Redesigning a minibinder against a Macrococcus CHAP domain-containing protein

The target was a CHAP domain-containing protein from Macrococcus.

Target sequence: MKSQLRSKKEMLDRLNWYVGKFIDFDNVYQYQCMDLAVDYIYYLSNGKIKAWGNAKDLIKNNYSNLFKLYENTPEFLPKVGDIAVYTKDFADNKYGHVALVYANPTLQSMVVVEQNWNGEANMPCILRTDYYTGATHFIRPLI

Starting binder, 63 residues: QVLSPLEARRRFLKSRDEALVRIKAEMRARGLTPDTPAAVRAAFFDRKERENRERFNREYRVR

Predicted starting complex, target first:
């Protein structure tokens, strides 16, 4: 019996596949950061979970115990595959931001894959080194 | 001034929370508002975040 989530290999392959892709899950807001997160959650959950809202609302979604929510505390070390959520009103971004932990998480930094960090909706998913300045929560697929 | 990775993260996250308040205040002082284009606001934020992190790194080393 397969688990209710995709395998770890499928998760890693999906993360790699995103790099350089344009992800538009609902074709409404052209390559927003939320489009990437919705696609990822939908893919990992085999279509069982379609996240709603803006990026900051990800912490309010019901994941049916398939993903676990964590706060970004000093003691929390992210893992590859975690969803980094940015709920604070930094840079006056009332919608929040979201990125996926792609590689090399340490207590000081992580490499994320994301779409629309700089407010340019017509850019593909790119890698960025994040130093935890804006990240407030992590959502972990229980794979 | 040499910290363990965990102690450095504790101090950095505290510094970050304080910096976010200052950055928002500085955006207003420079005339940046929610109606300013997102790319301009993001560029300002990224520069100020880097400045804060560089200041932190001058004060502390991580083992």
């Amino acid at each position: 019996m397969k688990s209710q989530l995709r395998s770890k290999k499928e998760m890693l392959d999906r993360l790699n596949w995103y790099v350089g892709k344009f992800i538009d899950f609902d074709n409404v807001y052209q390559y927003q950061c939320m489009d990437l997160a919705v696609d990822y959650i939908y893919y990992l959950s085999n279509g069982k979970i379609k996240a709603w809202g803006n990026a900051k609302d990800l912490i309010k979604n019901n994941y049916s115990n398939l993903f676990k929510l964590y706060e970004n505390t000093p003691e929390f070390l992210p893992k590859v595959g975690d969803i980094a959520v940015y709920t604070k009103d930094f840079a006056d971004n009332k919608y929040g931001h979201v990125a996926l932990v792609y590689a090399n998480p340490t207590l000081q930094s992580m490499v994320v894959v994301e779409q629309n960090w700089n407010g340019e909706a017509n850019m593909p998913c790119i890698l960025r080194t994040d130093y935890y300045t804006g990240a407030t929560h992590f959502i972990r697929p229980l794979i | 001034q040499v910290l363990s990775p965990l102690e450095a993260r504790r101090r950095f996250l505290k510094s970050r929370d304080e910096a976010l308040v200052r950055i928002k205040a500085e955006m207003r002082a420079r005339g940046l508002t929610p109606d300013t284009p997102a790319a301009v606001r993001a560029a300002f934020f990224d520069r100020k975040e880097r400045e804060n992190r560089e200041r932190f790194n001058r004060e502390y080393r991580v083992r």

All structures and changes in binding described here were predicted by computation, and none was measured.

The first variant, Arg53→Ala in the binder's second helix, showed a predicted loss in affinity. Alanine still touched the target's Tyr131, as arginine had, but offered the ring much less surface. Elsewhere, the binder's Phe12 and Leu13 gained contacts, while its Pro5 and Arg9 each lost a hydrogen bond, so the cost may have been partly indirect. The starting design was kept.

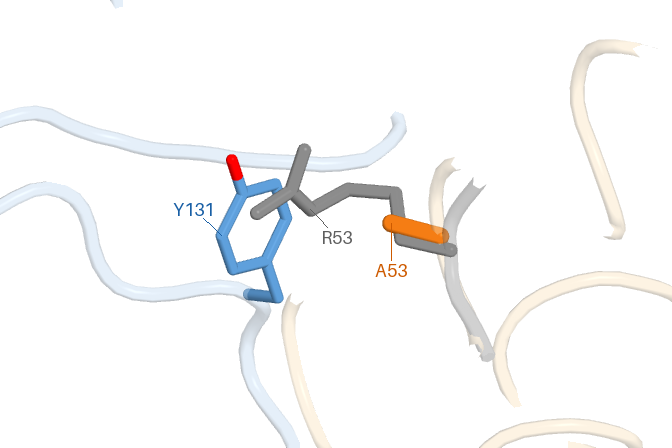
Arg53→Ala beside the target's Tyr131, with the old binder overlaid on the new pose and, as in all close-ups, the old side chain gray, the new one orange and target residues blue. In every panel, a dashed line is a polar contact in that particular model; only those that persist from model to model count as bonds in the text.

Ala42→Leu and Asp46→Asn, both in the second helix, were together expected to improve binding. Alanine had reached only the target's Asn118, whereas leucine also met Phe90 and Ala91. Asparagine kept aspartate's hydrogen bond to the target's Trp117 and added one to Asn118, plausibly because an amide can donate as well as accept. This variant alone could not separate the two contributions. It became the best design so far, and both changes were carried forward.

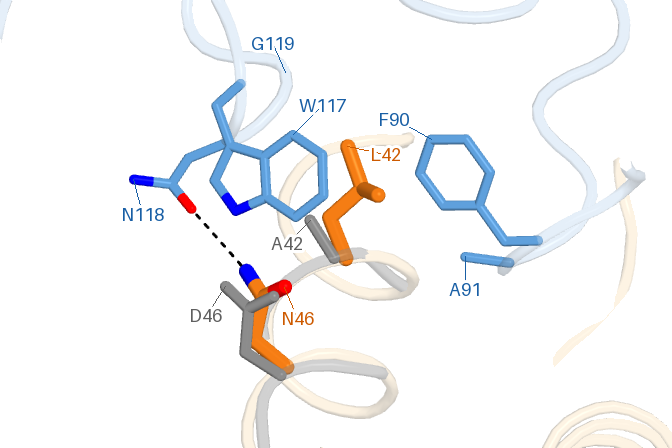
Ala42→Leu and Asp46→Asn with the target's Phe90, Ala91, Trp117 and Asn118.

Arg9→Ile and Leu42→Ile, applied to this binder, yielded a much looser predicted binder. No reliable pose emerged, so there were no new contacts to read. In the first helix, Arg9 had hydrogen-bonded to the target's Asn72 and to the backbone of Thr73, Pro74, Phe76 and Leu107. An isoleucine side chain can make none of these bonds, which made position 9 the likelier cause, though position 42 had changed too.

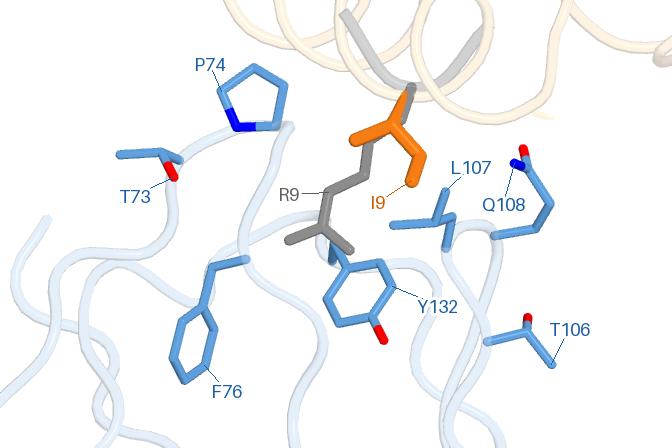
Arg9→Ile overlaid on the earlier pose, near the target's Thr73, Pro74, Phe76 and Leu107.

In comparison to the best design so far, the binder carrying Lys24→Tyr showed a loss of predicted affinity. This first-helix lysine had formed salt bridges with the target's Asp89 and Asp92. Tyrosine lay against Phe90 and Ala91 instead, the pose shifted, and the binder's Arg41 lost its hold on Asp92. Nonpolar contact seemed a poor trade for a positive charge beside this acidic loop.

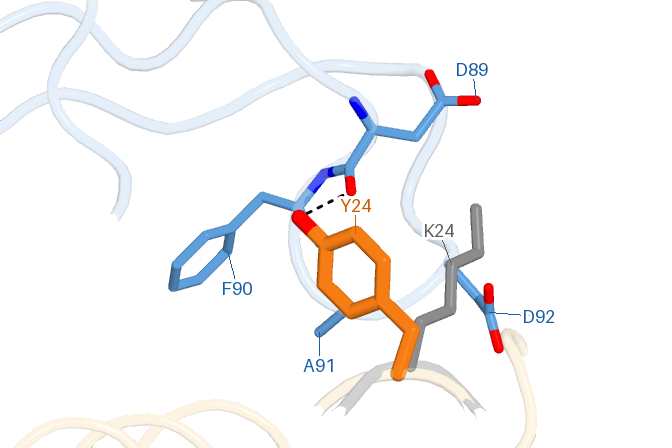
Lys24→Tyr beside target residues Asp89 to Asp92, with the old binder overlaid on the new pose.

Variant Arg53→Ile came out with a large predicted loss in affinity. Isoleucine stayed against the target's Tyr131, and the binder's Leu20 even gained a contact with the target's Lys88, so the contacts did not explain the drop. Since alanine had also fallen short, arginine's length or charge may have mattered more than simply touching the ring.

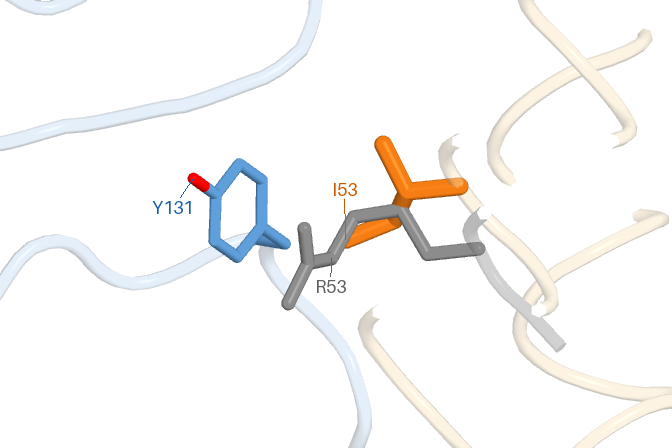
Arg53→Ile next to the target's Tyr131.

Leu6→Phe with Leu13→Met, both in the first helix, was expected to weaken binding. Phenylalanine kept the contact with the target's Glu75 but exchanged Pro74 for Leu107, while methionine extended beyond Pro74 to Asn72 and Thr73. The binder's Arg9 lost its hydrogen bond to the Pro74 backbone, and its Leu42 lost touch with the target's Phe90. The new side chains may have disturbed the fit around Arg9, but neither could be blamed alone.

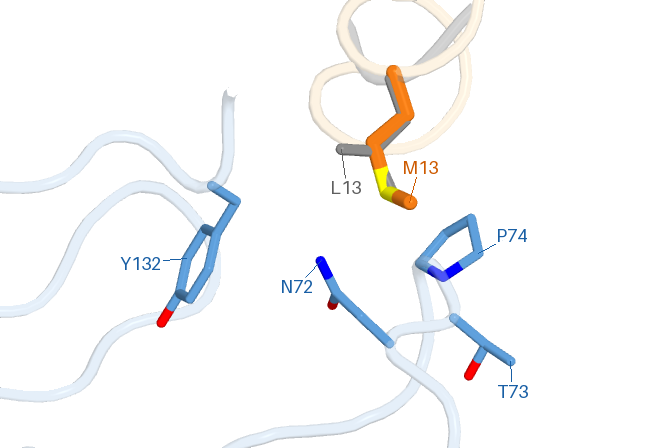
Leu13→Met with the target's Asn72, Thr73, Pro74 and Tyr132.

Making Leu13→Lys and Val62→Trp together gave a looser binder in the prediction. Lysine rested on the target's Pro74, like leucine, and found no partner for its charge. Near the binder's C-terminus, tryptophan pressed against the target's Gln108, which valine had only grazed. However, the binder's Pro5 lost its backbone hydrogen bond to Gln108, and its Leu42 left the target's Phe90 and Ala91. Those losses may have outweighed the added contact.

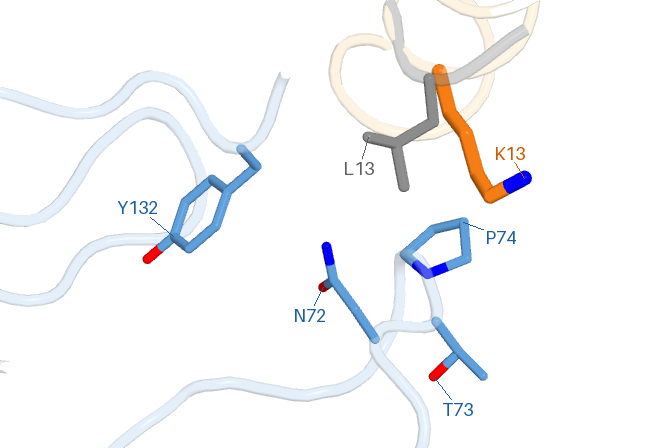
Leu13→Lys near the target's Asn72, Thr73, Pro74 and Tyr132.

Against the best design so far, the binder with Ala39→Thr showed about the same predicted affinity. This second-helix alanine had only skimmed the target's Asn118, Gly119 and Glu120. Threonine made fuller contact with the last two, but a little extra surface at the rim apparently counted for little. Alanine was retained.

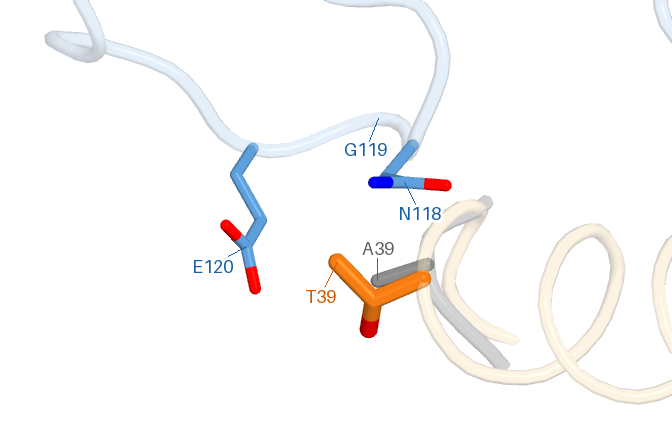
Ala39→Thr beside the target's Asn118, Gly119 and Glu120.

Variant Leu42→Tyr showed essentially no change in computed affinity. Tyrosine preserved leucine's contacts with the target's Phe90, Ala91 and Asn118, reached Trp117 and hydrogen-bonded to Asn93. The site evidently had room for an aromatic ring, but the extra contacts brought no clear benefit, and leucine stayed.

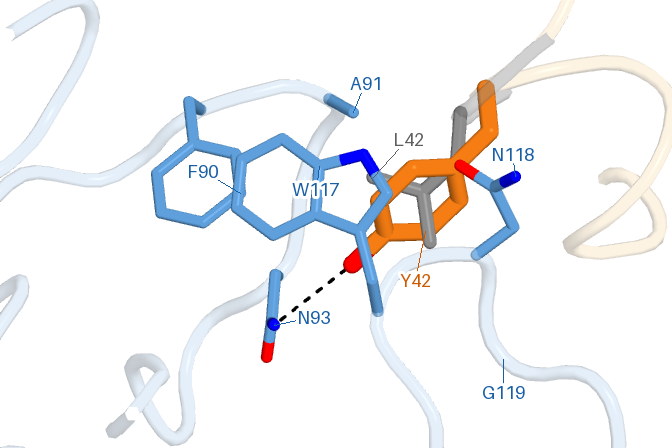
Leu42→Tyr among the target's Phe90, Ala91, Asn93, Trp117 and Asn118.

Leu42→Ala, a return to the starting residue, was expected to leave binding about as it was. Alanine touched only the target's Asn118, giving up Phe90 and Ala91, while the binder's Arg16 gained a hydrogen bond to the backbone of the target's Ala135. Because Asn46 was still present, this variant suggested that Asp46→Asn had supplied most of the earlier gain. Leu42 remained in the best design so far.

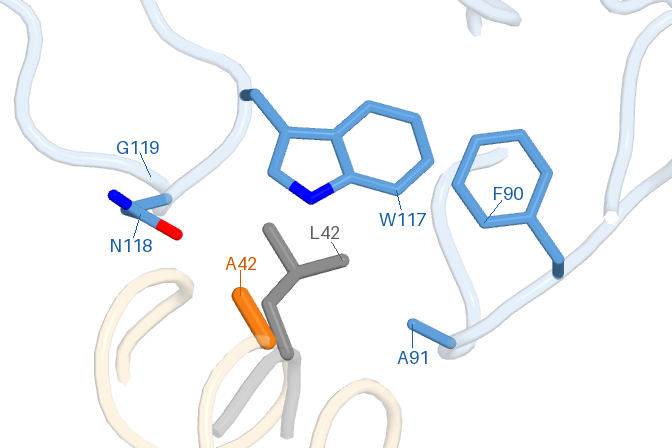
Leu42→Ala with the target's Phe90, Ala91, Trp117 and Asn118.

Met27→Ile and Ala39→His, introduced together, yielded a binder predicted to hold the target more loosely. In the first helix, isoleucine touched the target's Ala91 just as methionine had. Histidine, like alanine, only brushed Asn118, Gly119 and Glu120. The contacts offered no explanation, and the loss could not be assigned to either change.

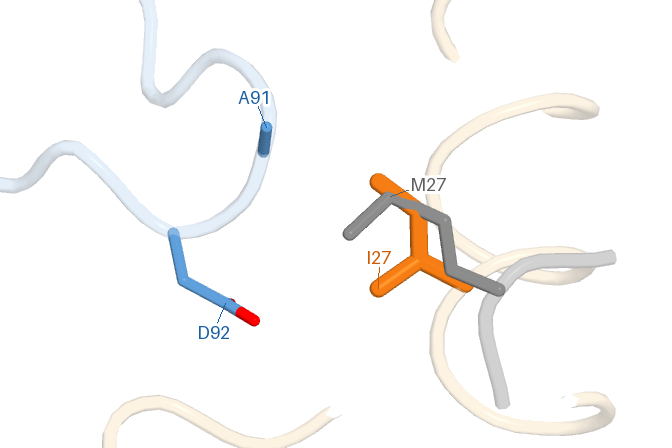
Met27→Ile beside the target's Ala91 and Asp92.

Compared with the best design so far, the binder carrying Arg9→Leu showed a large loss of predicted affinity, and no dependable pose was found. This time position 9 had changed alone. Leucine could in principle mimic arginine's nonpolar contacts with the target's Pro74, Leu107 and Tyr132, but it could not donate hydrogen bonds to Asn72 or the surrounding backbone. That polar network appeared to anchor the binder.

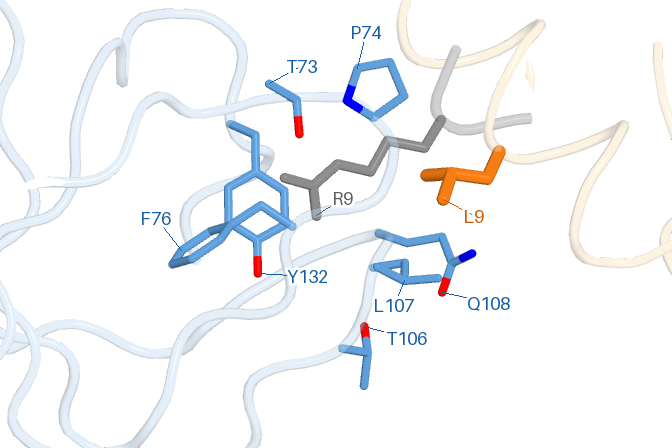
Arg9→Leu with the target's Thr73, Pro74, Phe76, Leu107 and Tyr132.

Variant Arg16→Gln, in the first helix, brought a predicted gain in affinity. Arginine had hydrogen-bonded to the backbone of the target's Tyr132 and Thr133. Glutamine bonded to the Tyr131 backbone and to Thr133 itself, still resting against the threonine. The binder's Phe12 and Leu20 gained contacts with the target's Tyr131 and Lys88, respectively, although its Arg41 and Asn46 each lost a hydrogen bond. In the starting design Arg16 had sat close to Lys88, so a neutral donor may have relieved repulsion between positive charges. Gln16 joined Leu42 and Asn46 in the best design so far.

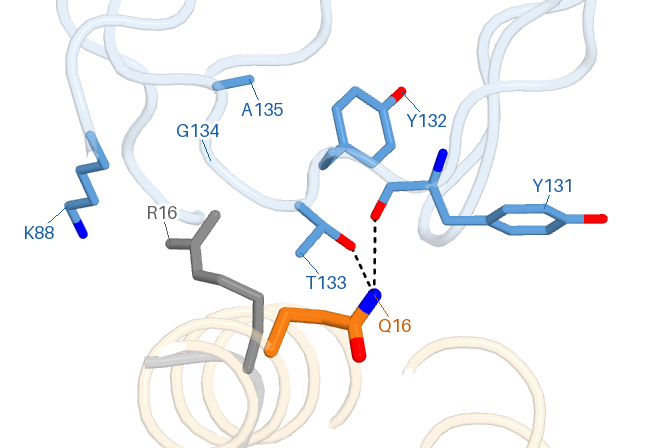
Arg16→Gln near the target's Lys88, Tyr131, Tyr132 and Thr133.

Leu6→Arg with Arg9→Phe was expected to weaken binding severely, and the pair produced no trustworthy pose. Leu6 had lain against the target's Pro74 and Glu75. An arginine there might have paired with the glutamate, but it did not rescue a binder whose position 9 could no longer donate side-chain hydrogen bonds. The outcome matched the earlier nonpolar replacements of Arg9, leaving the effect of Arg6 itself unknown.

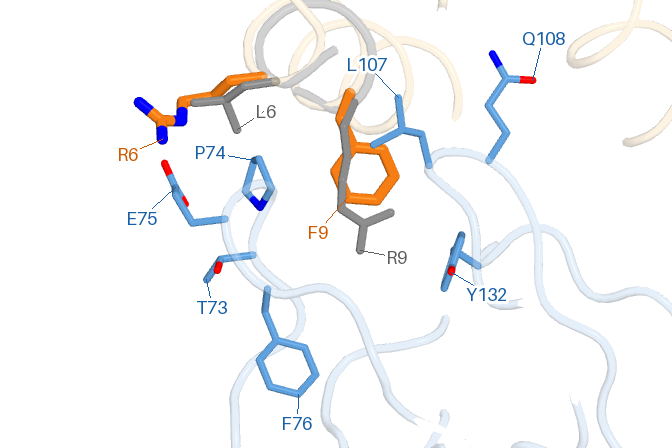
Leu6→Arg and Arg9→Phe overlaid on the earlier pose, near the target's Pro74, Glu75, Phe76 and Leu107.

Arg9→Lys yielded a binder roughly equivalent, in the prediction, to the best design so far. Lysine kept the hydrogen bonds to the target's Asn72 and Phe76 backbone, and bonded to the Thr73 backbone in place of Pro74 and Leu107. It also lay along Pro74, Leu107 and Tyr132, while the binder's Arg41 and Asn46 recovered their lost bonds. The site therefore seemed to need a long, positively charged donor, with either residue serving. Arginine was kept.

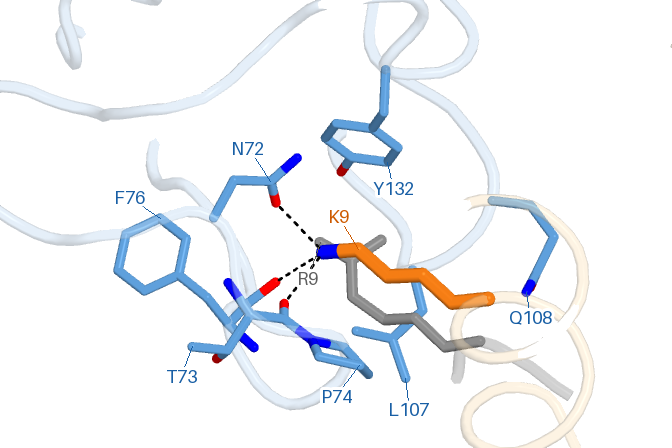
Arg9→Lys among the target's Asn72, Thr73, Pro74, Phe76, Leu107 and Tyr132.

Relative to the best design so far, the binder carrying Pro5→Val and Glu49→Arg showed a large drop in predicted affinity. Valine made firmer contact with the target's Leu107 than proline had. In the second helix, arginine touched the target's Trp117 and Thr133, but lost glutamate's hydrogen bond to Thr133 and brought a positive charge near the target's Arg128. That charge reversal was a plausible cause, though it was not tested alone.

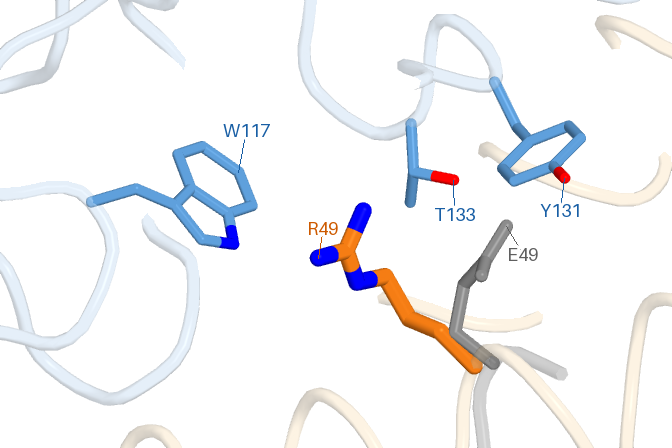
Glu49→Arg with the target's Trp117, Tyr131 and Thr133.

The variant combining Leu13→Ala and Asp17→Leu showed little change in predicted affinity. Leu13 had touched the target's Pro74 and Tyr132, whereas alanine hardly reached Pro74. Leucine at 17 gave up the salt bridge to the target's Lys88 and found no lasting partner. The binder's Arg9 also lost two backbone hydrogen bonds, and its Leu20 left Lys88. Either these contacts mattered little or the two changes offset each other. Neither was kept.

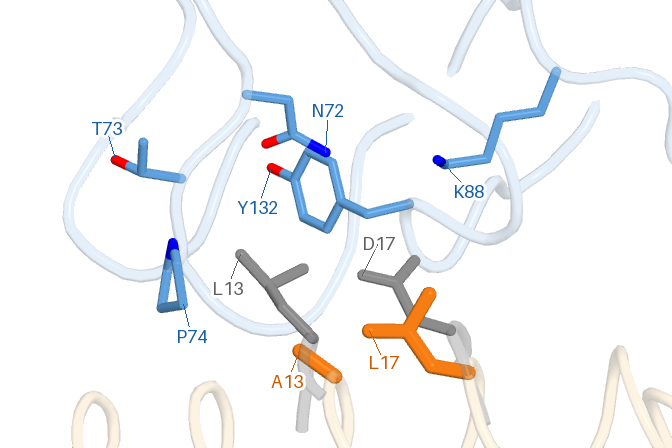
Leu13→Ala and Asp17→Leu near the target's Pro74, Lys88 and Tyr132.

Leu13→Asn was expected to improve binding. Asparagine gave up leucine's contact with the target's Tyr132 and only grazed Pro74, and the binder's Arg9 lost its bonds to the Pro74 and Phe76 backbone. In the second helix, however, Arg41 regained its bond to the backbone of the target's Asp92, and Asn46 bonded to the target's Trp117 and Asn118. With no new contact from Asn13 itself, the benefit was probably indirect, perhaps from a smaller polar residue letting the binder settle differently. The change was kept.

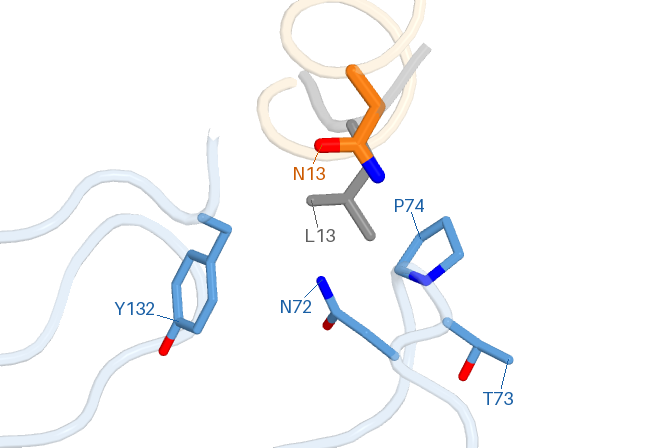
Leu13→Asn beside the target's Asn72, Thr73, Pro74 and Tyr132.

That variant was the best design overall. It carried Leu13→Asn, Arg16→Gln, Ala42→Leu and Asp46→Asn, had a confidently modelled interface, and was predicted to bind far better than the starting design.

Final binder: QVLSPLEARRRFNKSQDEALVRIKAEMRARGLTPDTPAAVRLAFFNRKERENRERFNREYRVR

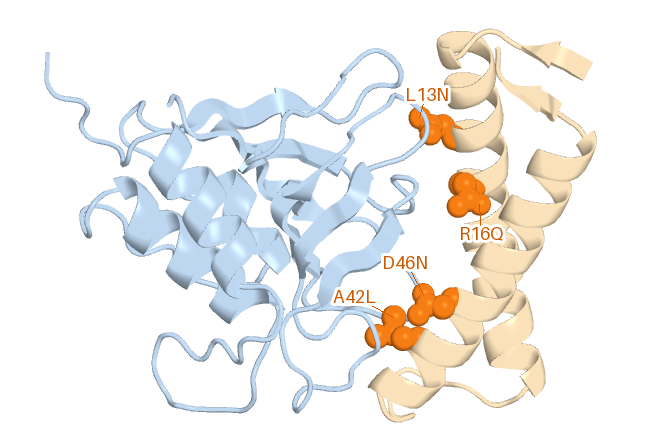
The whole final complex, with the target pale blue, the binder pale orange and the side chains that differ from the start as orange spheres.

For this target, the predictions favored above all a long, positive hydrogen-bond donor at binder position 9, either arginine or lysine, facing the target's Asn72 and nearby loop backbone. They also favored Lys24 beside the target's Asp89 and Asp92, in a loop that the binder's Arg28 and Arg41 helped to hold, and Arg53 against the target's Tyr131. Neutral amides were preferred at three binder positions: Gln16 at the target's Thr133, Asn46 at its Trp117 and Asn118, and Asn13 just off its Pro74. Glu49, which bonded to the target's Thr133, looked worth preserving, although that evidence came from a paired change.

Binder position 42 accepted alanine, leucine or tyrosine about equally, and position 39 accepted threonine, so added contact there earned little. The predictions argued against nonpolar residues at 9, tyrosine at 24, and alanine or isoleucine at 53. More tentatively, they discouraged long side chains at 13 and positive charge near the target's Lys88 or Arg128. Overall, they favored well-placed hydrogen bonds and compatible charges over extra bulk.